Biochemist: How does a small helical protein grip a surface made largely of strands, where exposed backbone groups need hydrogen-bond partners and greasy side chains lie among charged ones? That is the problem posed by our target, the 3-phenylpropionate/cinnamic acid dioxygenase ferredoxin subunit from Advenella kashmirensis.

The target sequence is: MLFACIVLPIHAAPLHIQNDVSACAAIQARAVSTQADLVLADIAIDSHKPVGDCGCLSALIQYHSEVSVGGSPQVLQSGLLAVKHSEEKRLVLATEPGLIADSPVSLRFSCAPPL

The starting minibinder, of 94 residues, is: SIKLLERQYEKFKNSGDKELAELFKSAIEQIEVNDKKISDKESKKIISLIIQGKKAGMSKREAKQFIAQLVQPDSDNKEALLSVAQSLLKKIRQ

Computed backbone of the complex, before any changes:
């Protein structure tokens, strides 16, 4: 089976996780891959208490995928996810692989804002 | 089913709305690459959100990011739909 057109080599280029709800849920990166111009992160969530105990207004947390451009953070993607129990999730880091290239990506997790 | 999305692609291609046609084509391609199965109910929600996003003034890049959230390779896209709805509400309120 050929993977000739889409290869994301494993580099030392890191996926840095900043987790504001770490007292409630541990979040670890598993893998980064590219499909259909999407850069995806597989993450593991280990939930040991409800994120409401960490000040969240619901079970929802927000993520932001960022890179540094000229010393300024640039958000490549954001979204919501529910943290109800331990599970694995796949998140979009970027919708254009060239925005990341070999740059370190910062993946931030925080409580979801109110609507 | 992806057929509802294909009908939207053809509709906007034939009416000359190249940007909306491109967005629906992108959604179809991402669903197919992710091997994501969607119901007619989900397809209708996706269609409505793409159209609302463009009406709210999303750029092509913003709309592609919007679509990526809608069609994430999850078996349950409730969080993706809520995230997109929240982004749309922020855009409308600007």
């Amino acid at each position: 089976m050929l993977f000739a057109c889409i290869v994301l080599p494993i580099h030392a280029a890191p996926l840095h996780i900043q987790n504001d709800v770490s007292a409630c849920a541990a979040i670890q990166a598993r893998a980064v891959s590219t499909q259909a111009d999407l850069v995806l992160a597989d993450i593991a969530i280990d939930s040991h208490k409800p994120v409401g105990d960490c000040g969240c207004l619901s079970a929802l947390i927000q993520y932001h995928s960022e890179v540094s451009v000229g010393g300024s953070p640039q958000v490549l993607q954001s979204g919501l996810l529910a943290v109800k129990h331990s599970e694995e999730k796949r998140l979009v880091l970027a919708t254009e692989p060239g925005l990341i290239a070999d740059s370190p990506v910062s993946l931030r997790f925080s409580c979801a804002p109110p609507l | 089913s992806i057929k509802l999305l294909e009908r939207q692609y053809e509709k906007f291609k034939n009416s000359g709305d190249k940007e909306l046609a491109e967005l629906f084509k992108s959604a179809i391609e991402q669903i197919e690459v992710n091997d994501k199965k969607i119901s007619d109910k989900e397809s209708k929600k996706i269609i409505s959100l793409i159209i609302q996003g463009k009406k709210a003034g999303m750029s092509k890049r913003e709309a592609k990011q919007f679509i990526a959230q809608l069609v994430q390779p999850d078996s349950d896209n409730k969080e993706a739909l809520l995230s997109v709805a929240q982004s749309l509400l922020k855009k409308i309120r600007q």

Structural biologist: Every structure and binding effect we discuss is computed, not measured. Each variant is built on the best design so far, called the reference, and compared with it.

Biochemist: Take the mutation K64T, in the binder's fourth helix. What happens?

Structural biologist: Lys64 only grazes the target's Thr95, yet threonine is predicted to diminish binding. The variant has no reliably placed complex. So faint an original contact hardly explains the loss, though a β-branched residue may suit the helix less well.

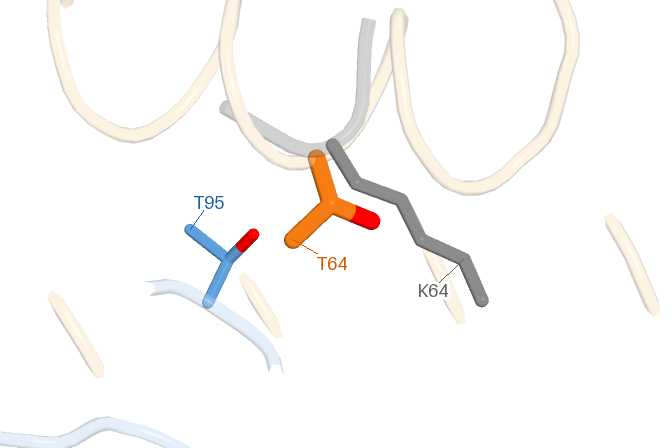
K64T beside target Thr95, with the old side chain gray, the new one orange and target residues blue. Dashes in these pictures mark polar contacts in a single prediction; the text counts only contacts that most of the models share.

Biochemist: And reversing that charge, with K64E?

Structural biologist: Putting glutamate in place of the lysine near target Thr95 is predicted to destabilize the complex greatly. Its contacts are uncertain, but the target's Glu96 is nearby, so repulsion is a plausible cause.

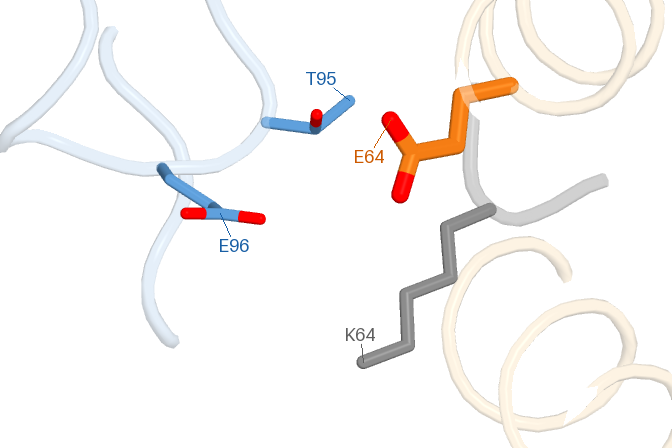
K64E with target Thr95 and Glu96.

Biochemist: What about R61A, a turn earlier in that helix?

Structural biologist: Arg61 forms a salt bridge with the target's Glu96. Alanine is predicted to diminish binding sharply, and no dependable arrangement emerges. A methyl group has neither the reach nor the charge for that pairing, which probably accounts for the loss.

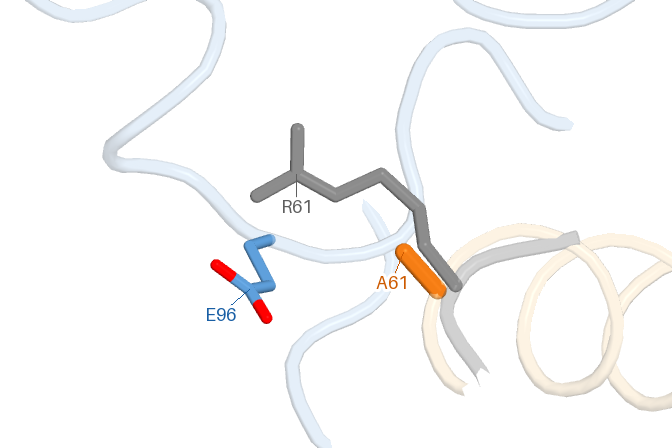
R61A with target Glu96.

Biochemist: How does a polar replacement, R61N, fare?

Structural biologist: It also removes the arginine paired with target Glu96, and it is predicted to destabilize the complex severely. The binder's placement is unresolved. Asparagine can donate hydrogen bonds, but a short, neutral amide seems a poor substitute for a long cation.

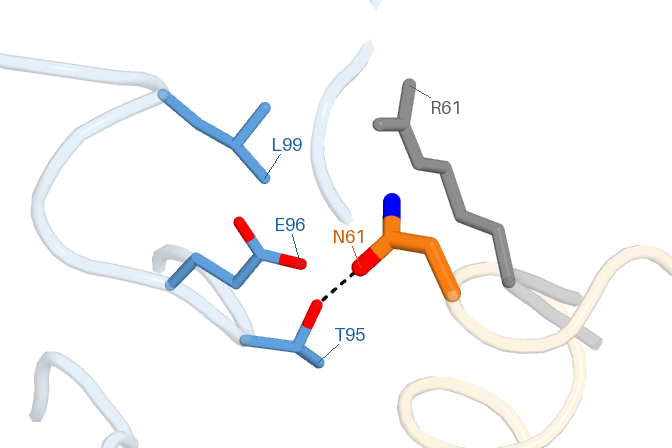
R61N with target Thr95, Glu96 and Leu99.

Biochemist: And R61E?

Structural biologist: Here the partner of target Glu96 becomes an acid, which is predicted to diminish binding greatly. No trustworthy contacts emerge. Like charges may repel, but since the neutral replacements also do badly, the missing salt bridge is the simplest shared explanation.

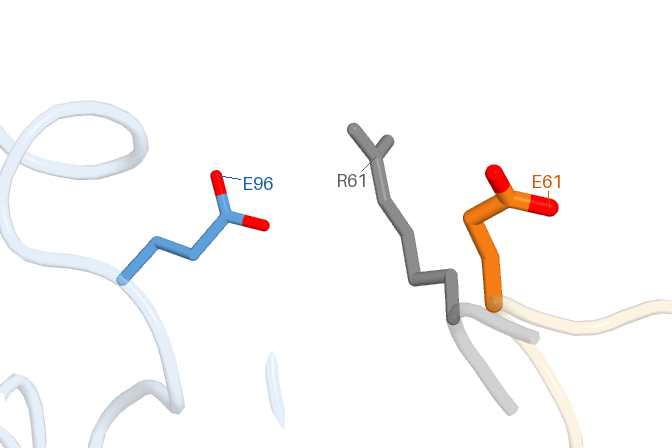
R61E with target Glu96.

Biochemist: What does Q65I do, further along helix 4?

Structural biologist: Gln65 hydrogen-bonds to the backbone of the target's Leu76, while its own backbone bonds to the target's Gln77. Isoleucine is predicted to destabilize the complex strongly, leaving the docking uncertain. Its hydrocarbon side chain cannot satisfy a backbone polar group, which may be the trouble.

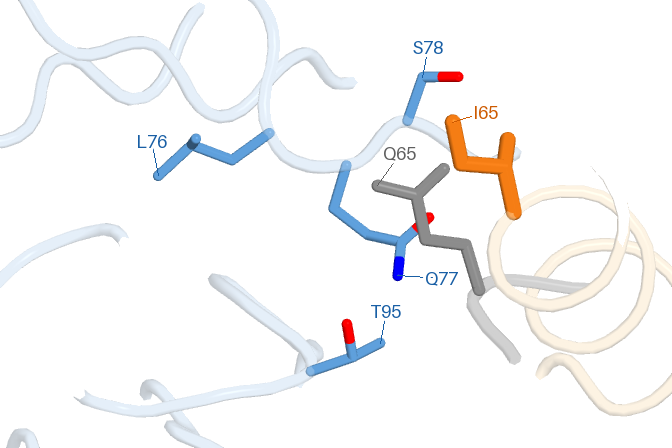
Q65I with target Leu76, Gln77, Ser78 and Thr95.

Biochemist: Suppose Q72L and P73E come together.

Structural biologist: Gln72, in helix 4, brushes the target's Tyr63 and Val92, and Pro73, in the following loop, rests against its Arg90. The pair is predicted to diminish binding by a wide margin, with no clear binding geometry. Losing either the amide or the proline's rigidity could matter, but the effects cannot be separated.

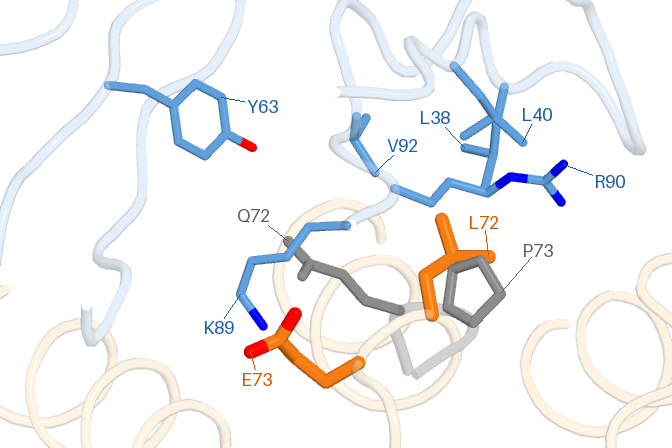
Q72L and P73E with target residues including Tyr63, Arg90 and Val92.

Biochemist: What about K64R with A68P?

Structural biologist: Both sit in helix 4, where Lys64 lightly touches target Thr95 and Ala68 skims target Gln77, Val92 and Thr95. This variant is predicted to destabilize the complex, and its position is unreliable. Arginine keeps the charge whereas proline tends to disrupt helices, but neither mutation is tested alone.

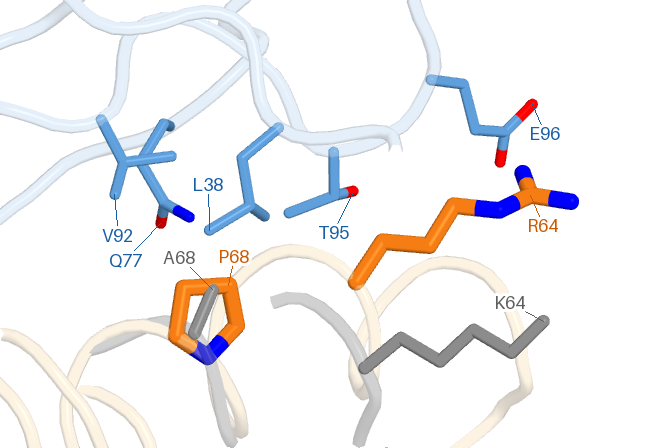
K64R and A68P laid onto the earlier design's pose, with target residues including Gln77, Val92 and Thr95.

Biochemist: And V33S combined with Q86M?

Structural biologist: Val33, in helix 2, lies against the target's Gln35 and Ala36, and Gln86, in helix 5, against its Leu115. Together the mutations are predicted to diminish binding steeply. No credible complex emerges. Serine offers less nonpolar surface and methionine gives up an amide, so either could contribute.

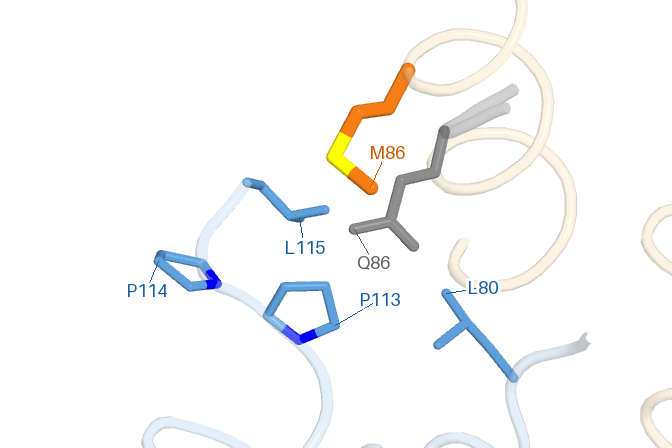
Q86M with target Leu80, Pro113, Pro114 and Leu115.

Biochemist: What happens with S83L, also in helix 5?

Structural biologist: Ser83 sits against the target's Gly79 and Leu80 and hydrogen-bonds to the latter's backbone. Leucine is predicted to boost binding greatly, and this variant becomes the reference.

Leu83 itself makes no consistent target contact here. Instead the binder shifts: its Val33 backbone bonds to target Arg90, its Lys64 settles against target Thr95, and its Gln72 bonds to the backbone of target Val92. I infer that trading a small polar side chain for a bulky one favors a different seating, so the benefit appears away from the mutation.

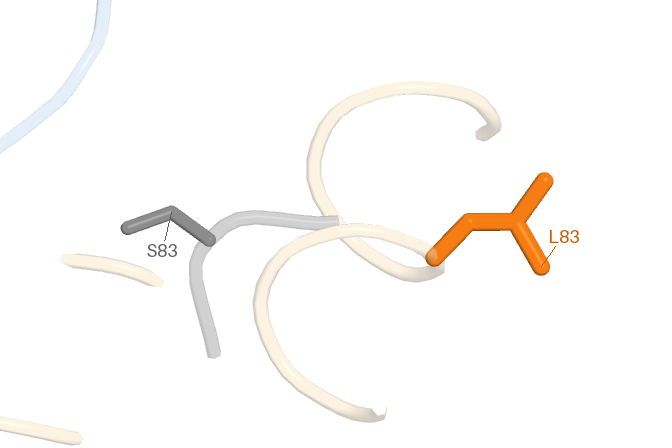
S83L, with the old binder laid onto the new pose and no target residue near enough to draw.

Biochemist: From that reference, what does D74E do?

Structural biologist: Asp74, in a binder loop, forms a salt bridge with the target's Lys89 while lying near its like-charged Glu87. The longer acid is predicted to diminish binding. Both charge relationships persist, and binder Val33 gains contact with target Leu38, but binder Gln72 loses its packing on target Val92 and its bond to that backbone. The extra methylene may disturb the neighboring helix's fit.

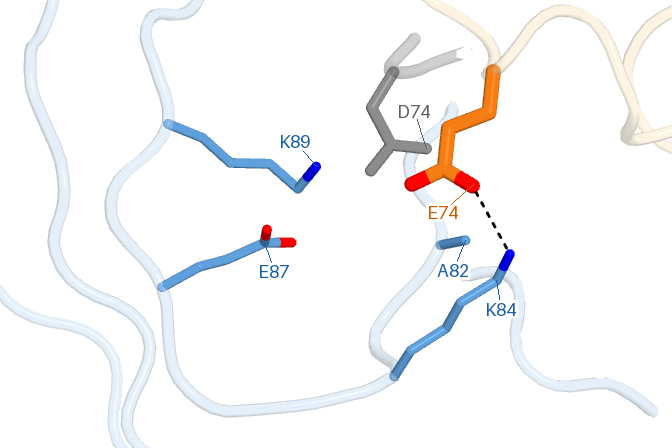
D74E with target Ala82, Lys84, Glu87 and Lys89.

Biochemist: How about Q30T together with N77D?

Structural biologist: Gln30, in helix 2, leans on the target's Leu38, while the loop residue Asn77 just reaches its Ala82. The pair is predicted to stabilize the complex, so both join S83L in the reference.

Asp77 makes a salt bridge with target Lys84. Thr30 only grazes target Leu38 and Val92, and binder Gln69 loses its bond to the backbone of target Ser78. The new charge pair is an attractive explanation, since aspartate adds charge with little change in shape, but neither mutation can claim the credit alone.

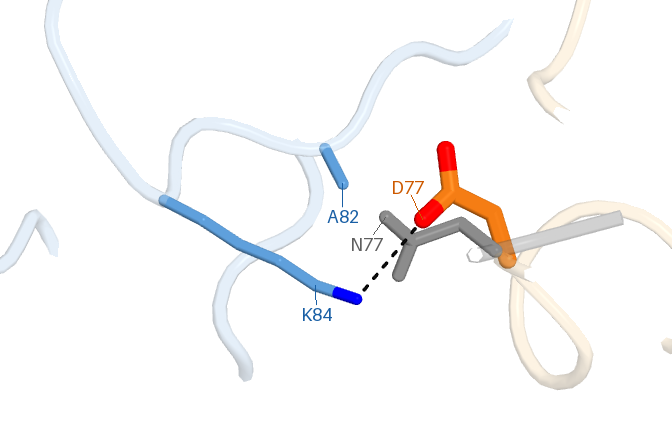
N77D with target Ala82 and Lys84.

Biochemist: What follows from P73N and D77E in that loop?

Structural biologist: Pro73 now lightly touches target Leu80, and Asp77 pairs with target Lys84. Changing both is predicted to diminish binding substantially. Yet Asn73 still brushes Leu80, and Glu77 keeps the salt bridge while meeting target Ala82. Binder Thr30 and Val84 even gain packing on target Leu38 and Leu80, respectively. These contacts do not explain the result, though a more flexible loop might.

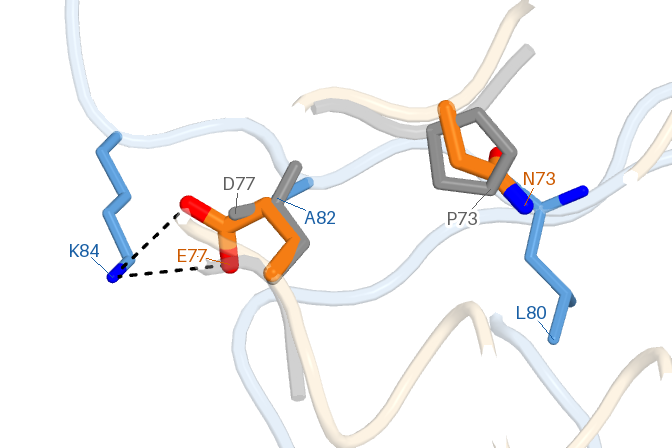
D77E and P73N with target Leu80, Ala82 and Lys84.

Biochemist: Back in helix 2, what about V33E?

Structural biologist: Val33 now nestles against the target's Gln35 and Leu40, with its backbone bonded to target Arg90. Glutamate is predicted to destabilize the complex greatly, and the binder cannot be placed with confidence. Burying a charge beside leucine probably costs more than a nearby arginine can repay.

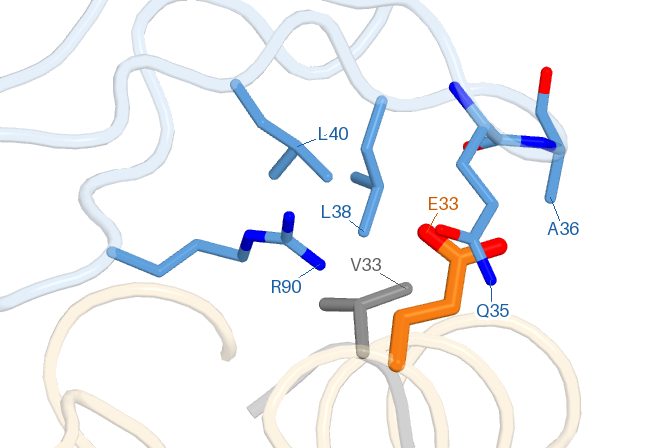
V33E laid onto the earlier design's pose, with target residues including Gln35, Leu40 and Arg90.

Biochemist: And T30V, in the same helix?

Structural biologist: Thr30 has only glancing contact with target Leu38 and Val92. Valine is predicted to leave binding about the same, so the reference keeps threonine. Swapping hydroxyl for methyl does give closer packing on both residues, which suggests that this patch contributes little extra.

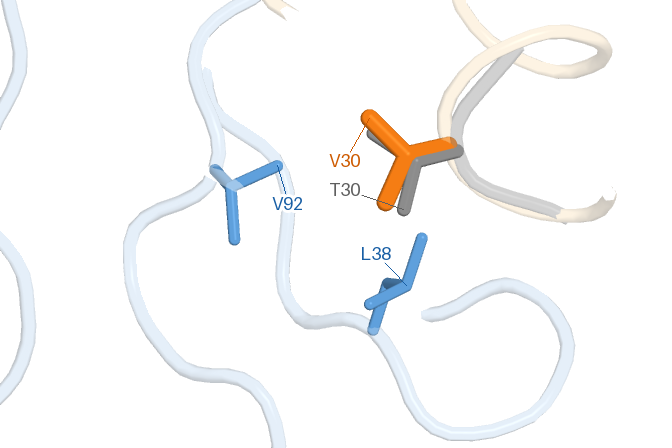
T30V with target Leu38 and Val92.

Biochemist: What does an aromatic ring do in helix 4, with K64Y?

Structural biologist: Lys64 rests on target Thr95 in this reference. Tyrosine is predicted to diminish binding sharply. The binder adopts a different pose in which Tyr64 has no lasting target contact. Together with the threonine and glutamate variants, this suggests a preference for a slender, flexible, positive side chain.

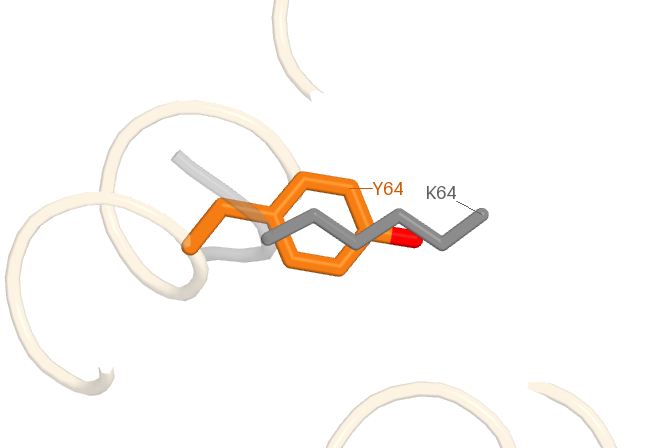
K64Y, with the old binder laid onto the new pose and no target residue within drawing range.

Biochemist: What about A80N, in helix 5?

Structural biologist: Ala80 tucks against the target's Leu60. With asparagine, the complex is predicted to be strongly destabilized. Asn80 finds no steady partner, and binder Leu83 loses the contact with target Leu80 that it has in this reference. Binder Thr30 and Leu81 gain packing on target Leu38 and Leu80, respectively, and binder Gln69 regains its bond to the target's Ser78 backbone. Those gains apparently cannot offset putting a larger polar group where a methyl fits.

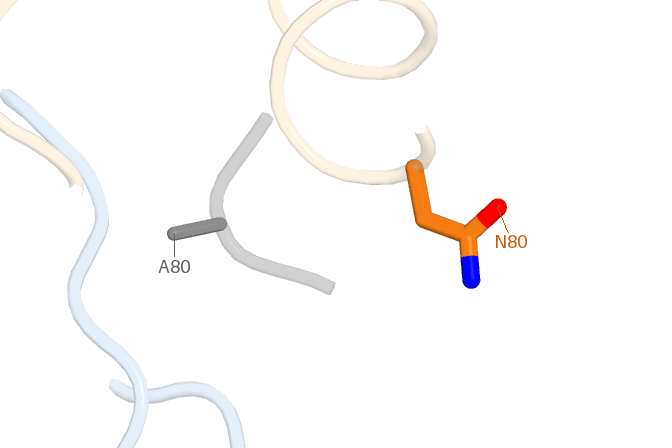
A80N, with the old binder laid onto the new pose and no target residue close enough to show.

Biochemist: And Q65Y, in helix 4?

Structural biologist: Gln65 bonds to the backbone of target Leu76, and both rests on target Gln77 and bonds to it through its own backbone. Tyrosine is predicted to diminish binding. It lies against both residues, keeps the Gln77 bond and adds a hydrogen bond to target Ser78, but the Leu76 backbone bond disappears. As with isoleucine, losing glutamine's amide seems to be the cost.

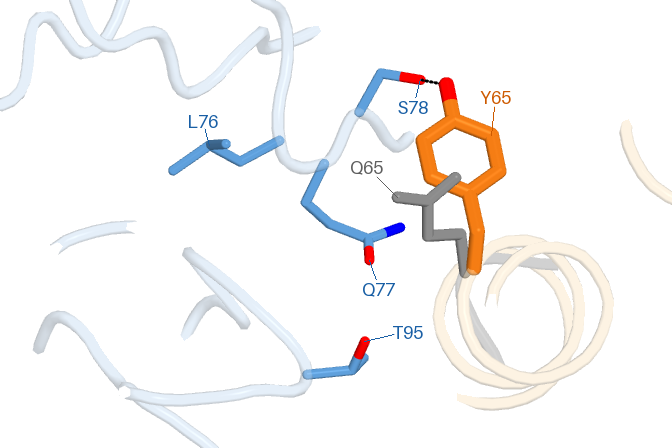
Q65Y with target Leu76, Gln77, Ser78 and Thr95.

Biochemist: Which design comes out best overall?

Structural biologist: The one carrying Q30T, N77D and S83L. That combination is predicted to boost binding greatly over the start, and its interface is modelled with confidence.

Its sequence is: SIKLLERQYEKFKNSGDKELAELFKSAIETIEVNDKKISDKESKKIISLIIQGKKAGMSKREAKQFIAQLVQPDSDDKEALLLVAQSLLKKIRQ

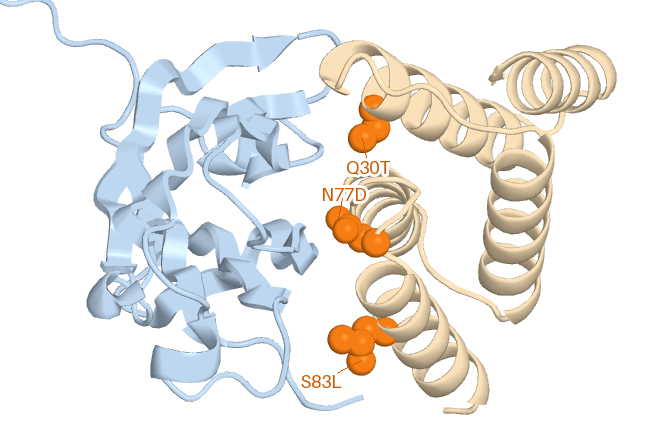
The whole final complex, with the target pale blue, the binder pale orange and side chains that differ from the start as orange spheres.

Biochemist: So what does this target want from a binder?

Structural biologist: The predictions favor a helix 4 that supplies charge and hydrogen bonds. That means a long cation, Arg61, for target Glu96, a flexible Lys64 against target Thr95, and the amides of Gln65 and Gln72 for the target backbone at Leu76 and Val92. Gln72 also bonds to target Tyr63, and binder Gln69 to target Ser78.

On either side, they favor nonpolar binder residues: Val33 against the target's Gln35 and Leu40, a small Ala80 against its Leu60, and Leu83, which accompanies the shifted seating and ends up on its Leu80 and Leu115. In the loop, the short acids Asp74 and Asp77 meet target Lys89 and Lys84, although the evidence for Asp77 comes only from paired mutations. Binder position 30 accepts threonine or valine.

They disfavor removing Arg61 or Gln65, placing acids at binder positions 33, 61 or 64, putting threonine or tyrosine at 64, lengthening Asp74, and setting a larger polar group at 80. Added contacts alone are a poor guide here, so favor side chains whose size and chemistry preserve the bonds to the target's backbone and the matched charges.